Mutating a nanobody against Roseimicrobium RelE

The binder covers a surface of RelE, the mRNA-degrading endonuclease of the Roseimicrobium RelBE toxin-antitoxin system, where two helices lie beside a pair of strands and their connecting loop. Exposed hydrophobic side chains mix here with charged ones. Every structure and outcome below is a computed prediction, and none is a laboratory measurement.

Target sequence: MHEKSAASYVLEICRSRGRQFSLRDIVSRIHELHPELTEEFPSVWGDLVRRKKVRVCYTGDTLLYEVVMTSHGHHPHHKQH

Starting nanobody: QVQLVESGGGLVQPGRSLRLSCAASGYSIGGYLVAWYRQAPGKQRELVASILGNDYIMYADSVKGRFTISRDNGKNTVYLQMNSLKPEDTAVYYCNVVDLGYWGQGTQVTVSS

Structure prediction before any mutation:
Amino acid sequence: MHEKSAASYVLEICRSRGRQFSLRDIVSRIHELHPELTEEFPSVWGDLVRRKKVRVCYTGDTLLYEVVMTSHGHHPHHKQH
Amino acid sequence: QVQLVESGGGLVQPGRSLRLSCAASGYSIGGYLVAWYRQAPGKQRELVASILGNDYIMYADSVKGRFTISRDNGKNTVYLQMNSLKPEDTAVYYCNVVDLGYWGQGTQVTVSS
Repeated sequence: MHEKSAASYVLEICRSRGRQFSLRDIVSRIHELHPELTEEFPSVWGDLVRRKKVRVCYTGDTLLYEVVMTSHGHHPHHKQH
Repeated sequence: QVQLVESGGGLVQPGRSLRLSCAASGYSIGGYLVAWYRQAPGKQRELVASILGNDYIMYADSVKGRFTISRDNGKNTVYLQMNSLKPEDTAVYYCNVVDLGYWGQGTQVTVSS
């Protein structure tokens, strides 16, 4: 089992989608590129949210997320436009 | 405050069916990834099924063809239809709104002769 690797891979996909992304887009990318991760994805995603690696930045008809940037390479004021 | 209430568990004989419900209150869950998990005594919690919107449905291999996840957004509820139940399906079943990290209290399913 590659749980740590799965979370890192999911984050890499998230970062590739720009500033904001939907979970549907991420799930679609995982299904296309790494279908072997499909079964464990909900657990991995829940862990990423719990560990505050991703967060909700828009709540409408669908949720939009952003990757939480916590490195010492501090970003300007607003990350969640 | 969001609450999730699971219901529909019980004691049944092998080969029978149960339908679990996960009713949400305080927040609309229709656009969210919702998952059913189960945990048997002495075992790790495992994913059973998940649904995102009405479009994307995933099942654990152990339940494919026997379990069906669905949702009724008008009732703010997600269902798990469990057919052809086996003793191995005995567990506490939990509903989880994955995006928000909300969990229900669980409902016991016991499959026993």

Residues are numbered sequentially along each chain, not by an antibody scheme. At the start, binder L33, L47, S50, M58 and V98 surround the target's helical P42. CDR2 reaches target L23, R24 and V27 on the other helix, while binder Y32 and D99 meet strand residue L63. Each candidate is built on the best design so far and compared with it.

The first candidate changes V to L at position 98 in CDR3, and predicted affinity is lower. The valine rests against target P42 and W45, but with leucine no reliable pose emerges. A longer side chain may not fit against this helix. The starting design stays.

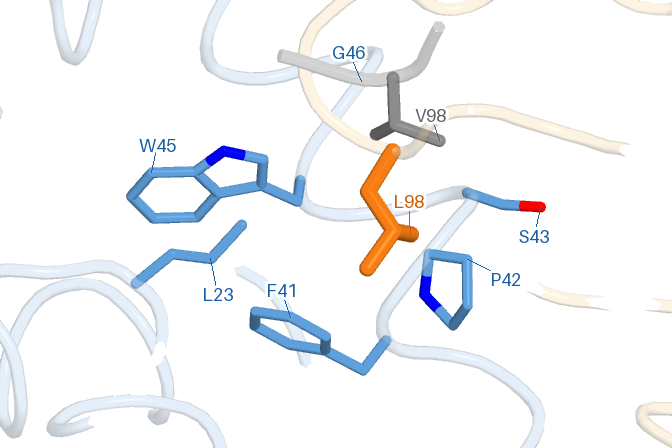
V to L at position 98 near target P42 and W45, with the old side chain gray, the new one orange and target residues blue. The close-ups each come from a single predicted structure, whose polar contacts are dashed; some don't hold up in repeat predictions, and the text doesn't count them.

The next candidate pairs G to N at position 31 in CDR1 with D to E at position 99 in CDR3. The modelled interface improves. N31 reaches target L63, where glycine had no steady contact. E99 keeps the aspartate's hydrogen bond to target Y65, adds one to W45, and lies against W45 and V49 instead of L63 and Y65. Its extra methylene plausibly supplies the reach, though the credit cannot be divided. Both mutations carry forward.

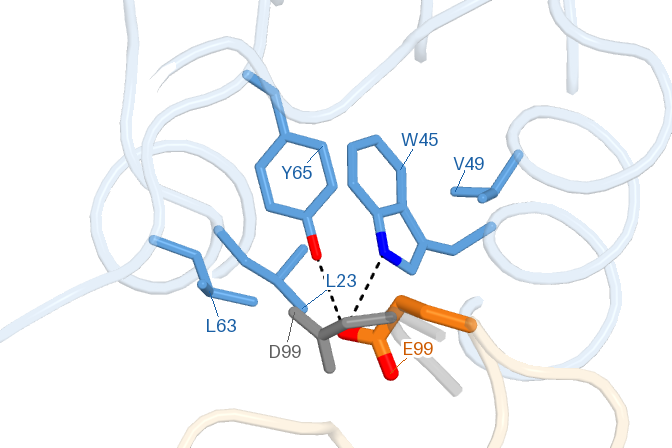
D to E at position 99, with target W45, V49 and Y65.

With N to D at position 31 and G to A at position 101 in CDR3, predicted binding is greatly reduced. D31 still meets target L63, and A101, like glycine, only grazes target R50. Elsewhere, binder E99 loses its hydrogen bond to W45. A negative charge near target D61 could be unfavorable, but the alanine may also be responsible. Neither is kept.

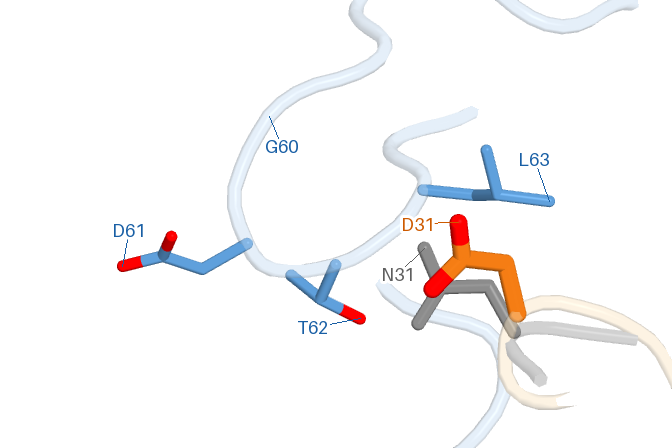
N to D at position 31, beside target G60, D61, T62 and L63.

In CDR2, N to L at position 54 together with M to F at position 58 is predicted to be advantageous. Position 54 has no steady contact before or after, and F58 lies against target T38 and E39 as methionine did. A rigid ring may cover that end of the helix better, but the unchanged contacts do not explain the gain. This becomes the best design so far.

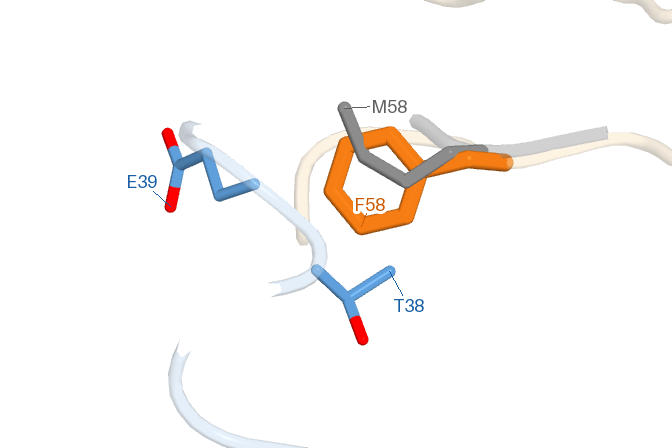
M to F at position 58, with target T38 and E39.

A CDR1 candidate combines G to S at position 30 with Y to S at position 32, and the modelled interface deteriorates sharply. Position 30 stays clear of the target, while the small serine at 32 gives up the tyrosine's contact with target L63. CDR3 also suffers: V98 loses a backbone hydrogen bond to target R50, and E99 loses its hold on W45. The pair is dropped.

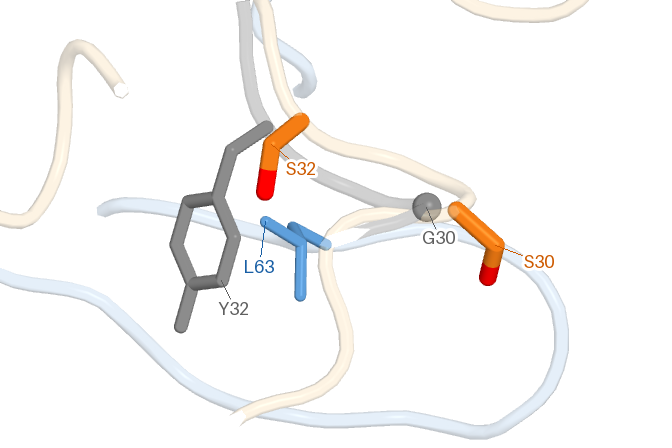
Y to S at position 32 and G to S at position 30, with target L63.

After S to E at position 50 in CDR2 and V to T at position 98, predicted affinity is much lower. Previously S50 brushed target P42 and V98 sat against it; now the model finds no dependable pose. Both mutations add polarity around a nonpolar proline ring, which may be the cost. Neither is retained.

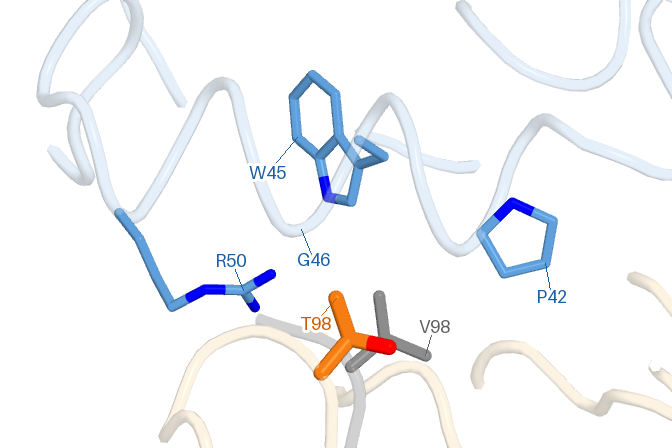
V to T at position 98, overlaid on the earlier pose, with target P42, W45, G46 and R50.

Changing L to I at position 33 in CDR1 and V to H at position 98 is predicted to be very damaging. I33 keeps target F41 and P42 and adds L23. H98 touches P42 and S43, but lacks the backbone hydrogen bond to R50, and binder E99 no longer lies against W45. Both are discarded. Every replacement of V98 is larger or more polar, suggesting a snug nonpolar site, although only leucine is tested alone.

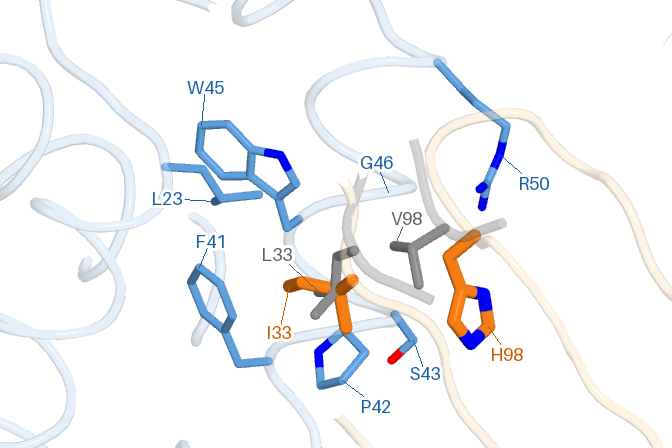
V to H at position 98 and L to I at position 33, with target L23, F41, P42 and S43.

On its own, G to S at position 30 leaves predicted binding unchanged. Neither residue makes steady contact with the target. The earlier loss with the serine pair therefore seems to need the mutation at 32. The best design so far keeps its glycine.

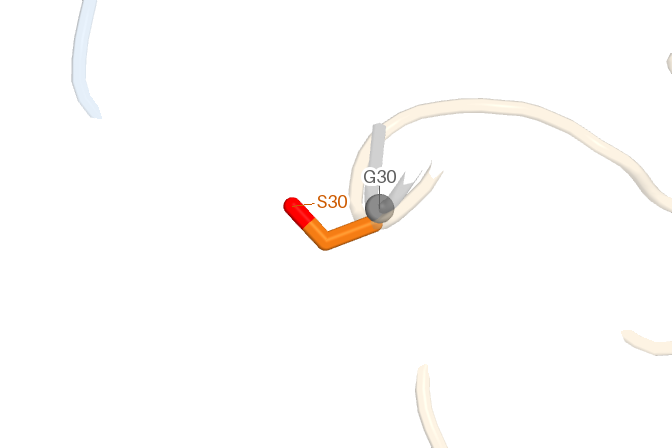
G to S at position 30, with no target residue near enough to draw.

S to F at position 50 with Y to D at position 56, both in CDR2, is predicted to be tolerated, with no clear gain. F50 covers target T38 and P42, where serine hardly reached P42. D56 trades the tyrosine's contact with target V27 for a salt bridge to R24. An exposed ion pair may only offset the lost hydrophobic contact. The candidate is not adopted.

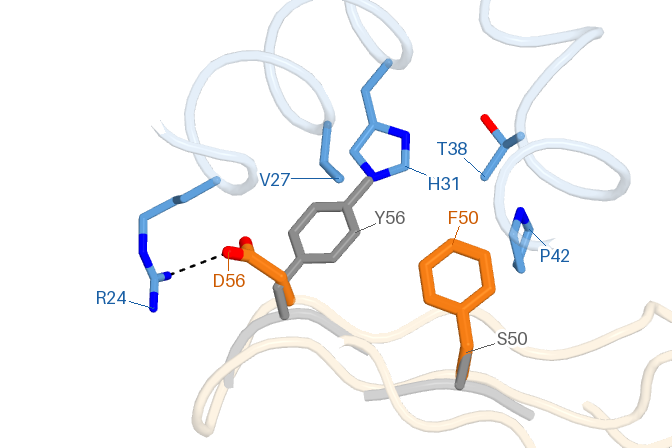
Y to D at position 56 and S to F at position 50, with target R24, V27, T38 and P42.

When G to S at position 30 accompanies L to G at position 52 in CDR2, predicted affinity is higher. Glycine gives up the leucine's contacts with target L23 and R24, keeping just a light touch on L23, and S30 skims L63. Meanwhile, binder N31 gains hydrogen bonds to the backbone of target G60 and D61 and settles against T62. Since the serine alone was neutral, removing the leucine probably lets CDR1 seat against this loop. Both mutations carry forward.

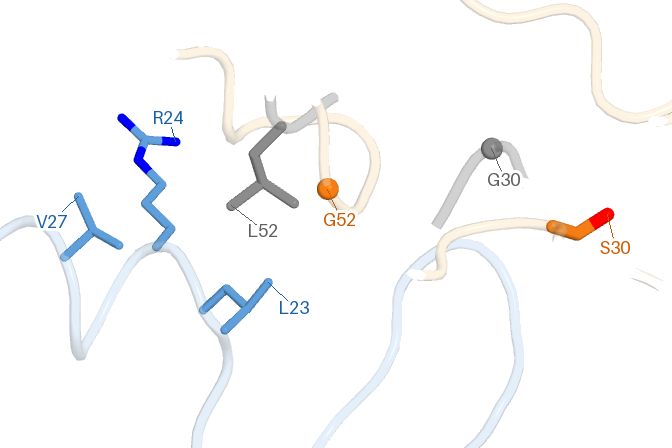
L to G at position 52 and G to S at position 30, with target L23, R24 and V27.

Predicted binding is essentially unchanged by I to L at position 29 in CDR1 plus Y to S at position 32. Position 29 makes no steady contact either way, and S32 scarcely reaches target L63. Binder N31 loses its grip on the loop, but L54 forms a backbone-to-backbone hydrogen bond with target D61, and binder D55 and Y56 meet T62 and L23, respectively. These gains may compensate, making the tyrosine's value depend on the surrounding design. Neither mutation is kept.

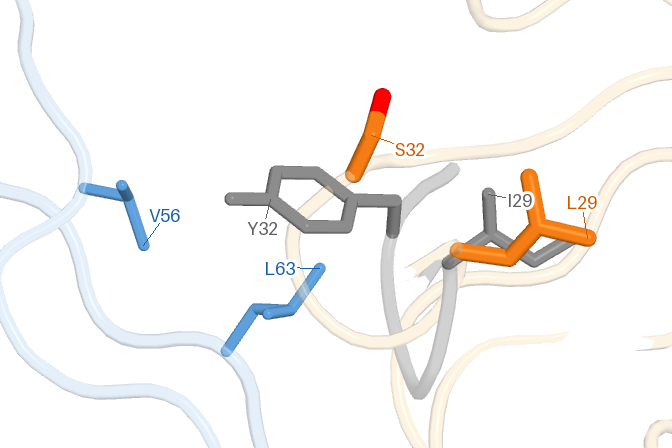
Y to S at position 32 and I to L at position 29, with target V56 and L63.

With G to Y at position 53 in CDR2, the modelled interface deteriorates severely. The glycine just touches target T62, and the tyrosine variant has no convincing pose. There is probably no room for a ring so close to the loop, or the binder's turn needs glycine's flexibility. G53 stays.

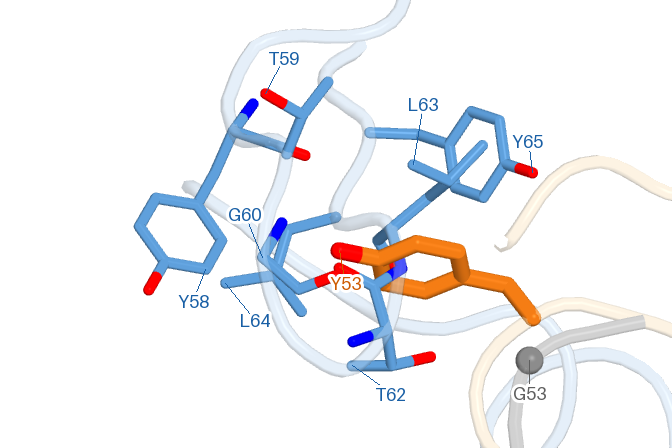
G to Y at position 53, overlaid on the earlier pose, with target T59, G60, T62 and L63.

Another candidate joins S to T at position 28 in CDR1 to Y to S at position 32, and predicted affinity is about the same. Position 28 stays off the target, and contact between position 32 and target L63 again fades. Binder N31 leaves the loop for T59, L33 gains W45, and L54 bonds to the backbone of D61. The same compensation seems to operate, and the best design so far stands.

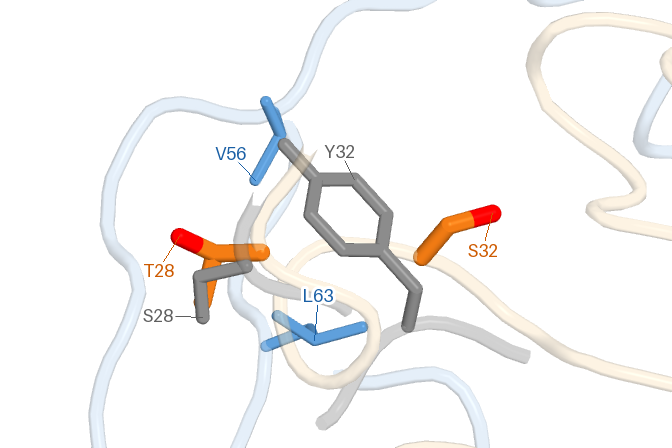
Y to S at position 32 and S to T at position 28, with target V56 and L63.

For Y to V at position 56, predicted binding is improved. The valine keeps the tyrosine's contact with target V27 and adds R24, which binder L54 now also touches. A compact side chain may let CDR2 draw closer to the helix and the nonpolar stem of the arginine. The valine is kept.

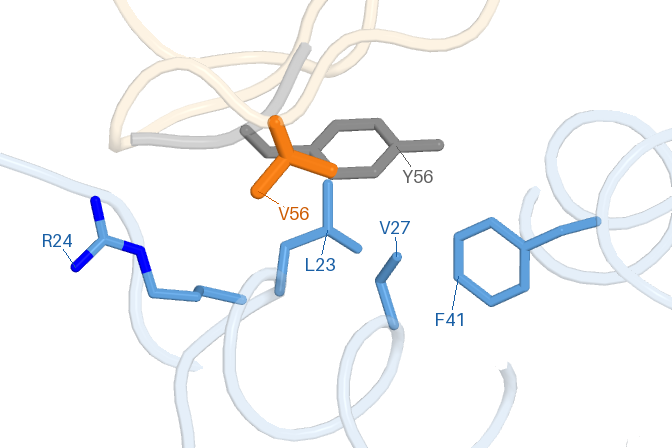
Y to V at position 56, with target L23, R24, V27 and F41.

Y to R at position 32 combined with E to D at position 99 is predicted to be highly damaging. Y32 lay against target L63, and E99 hydrogen-bonded to W45 and Y65 while touching V49; the variant yields no trustworthy pose. Aspartate may be too short to bridge the aromatics, and arginine may suit the leucine poorly, but the effects are not separated. Both are rejected.

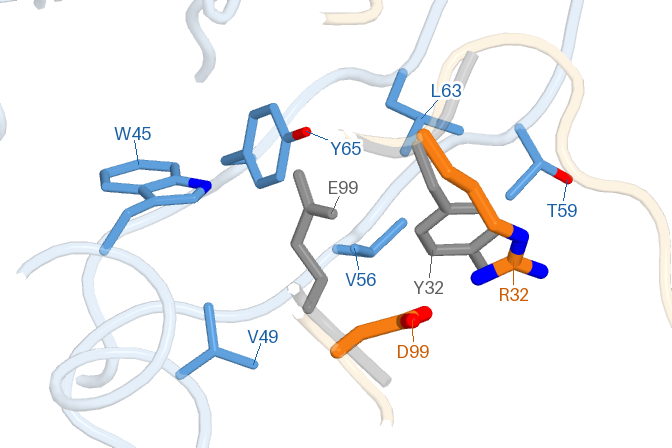
E to D at position 99 and Y to R at position 32, overlaid on the earlier pose, with target W45, L63 and Y65.

Predicted affinity is far lower with F to K at position 58. The phenylalanine covered target T38 and E39, whereas lysine gives no reliable pose, despite the chance of pairing with the glutamate. Nonpolar cover appears to matter more here than complementary charge. F58 remains.

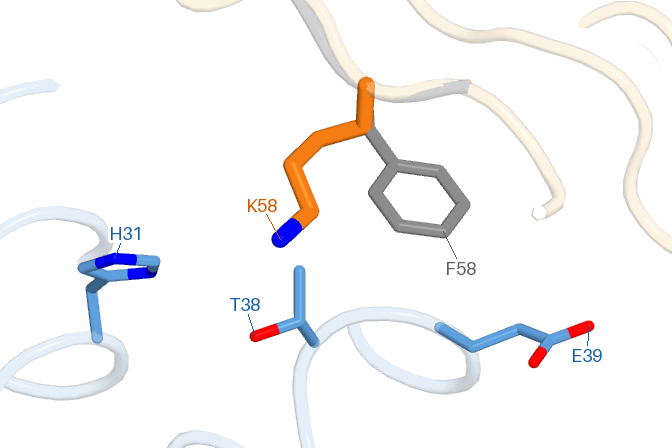
F to K at position 58, overlaid on the earlier pose, with target H31, T38 and E39.

A candidate with V to W at position 56 and F to N at position 58 shows much reduced predicted binding. W56 keeps target V27 and reaches F41 but loses R24. N58 only grazes T38 and lets go of E39. Added bulk at 56 and lost nonpolar area at 58 could each contribute, and neither mutation is taken up.

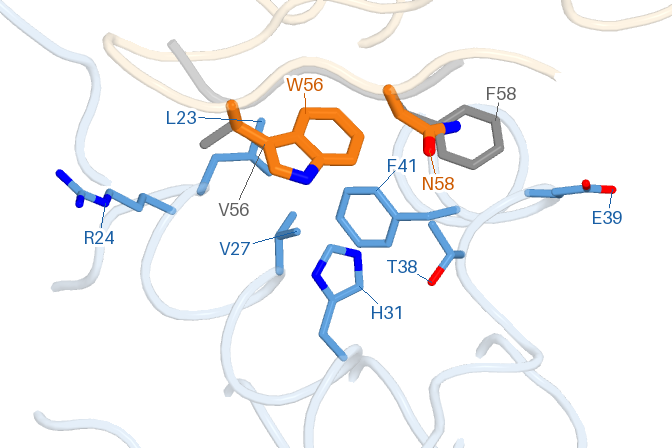
V to W at position 56 and F to N at position 58, with target R24, V27, T38 and F41.

With Y to W at position 32 and F to H at position 58, the modelled interface deteriorates greatly. No dependable pose remains to show what replaces the contacts with target L63, T38 and E39. Tryptophan may crowd the strand, while histidine fits the pattern of polar residues faring poorly at 58. The pair is discarded.

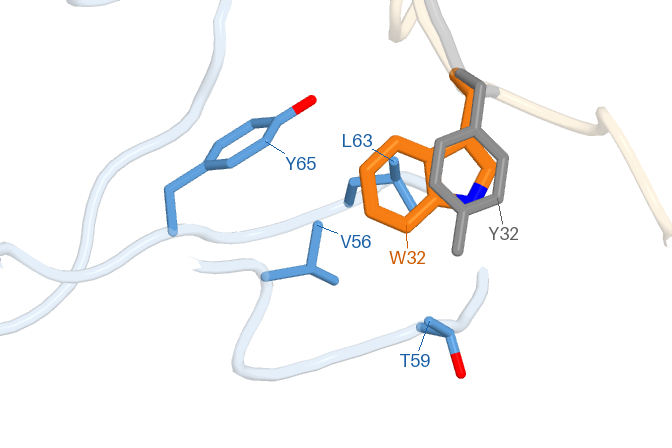
Y to W at position 32, overlaid on the earlier pose, with target T59, L63 and Y65.

The best design overall is the candidate that introduced valine at 56. It differs from the start by S30, N31, G52, L54, V56, F58 and E99. Its predicted binding is greatly improved over the start, and its interface is modelled with confidence.

Final nanobody: QVQLVESGGGLVQPGRSLRLSCAASGYSISNYLVAWYRQAPGKQRELVASIGGLDVIFYADSVKGRFTISRDNGKNTVYLQMNSLKPEDTAVYYCNVVELGYWGQGTQVTVSS

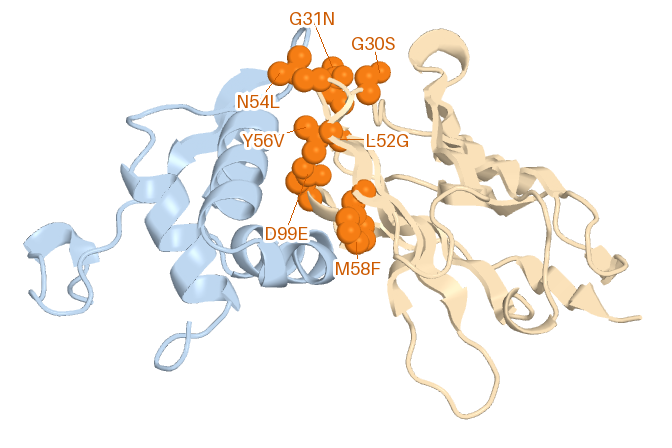
The final complex, with the target pale blue, the binder pale orange and side chains that differ from the start as orange spheres.

On this target, the predictions favor nonpolar cover around helical P42, supplied by binder L33, L47 and a compact V98, with a hydrophobic residue such as F58 over target T38 and E39. They favor glutamate at binder 99, long enough to hydrogen-bond to target W45 and Y65, and a small hydrophobic residue at 56 against target R24 and V27, supported by L54. At the target's G60 to T62 loop, they favor a neutral hydrogen-bond donor at binder 31, with glycines at 52 and 53 apparently allowing a close approach. Binder Y32 covers target L63, although serine is tolerated when other contacts rearrange.

The predictions argue against bulk at 53, larger or more polar residues at 98, and charged or polar residues at 58. Aspartate at 31, glutamate at 50, tryptophan at 56, and arginine or tryptophan at 32 also call for caution, though each is seen only alongside another mutation.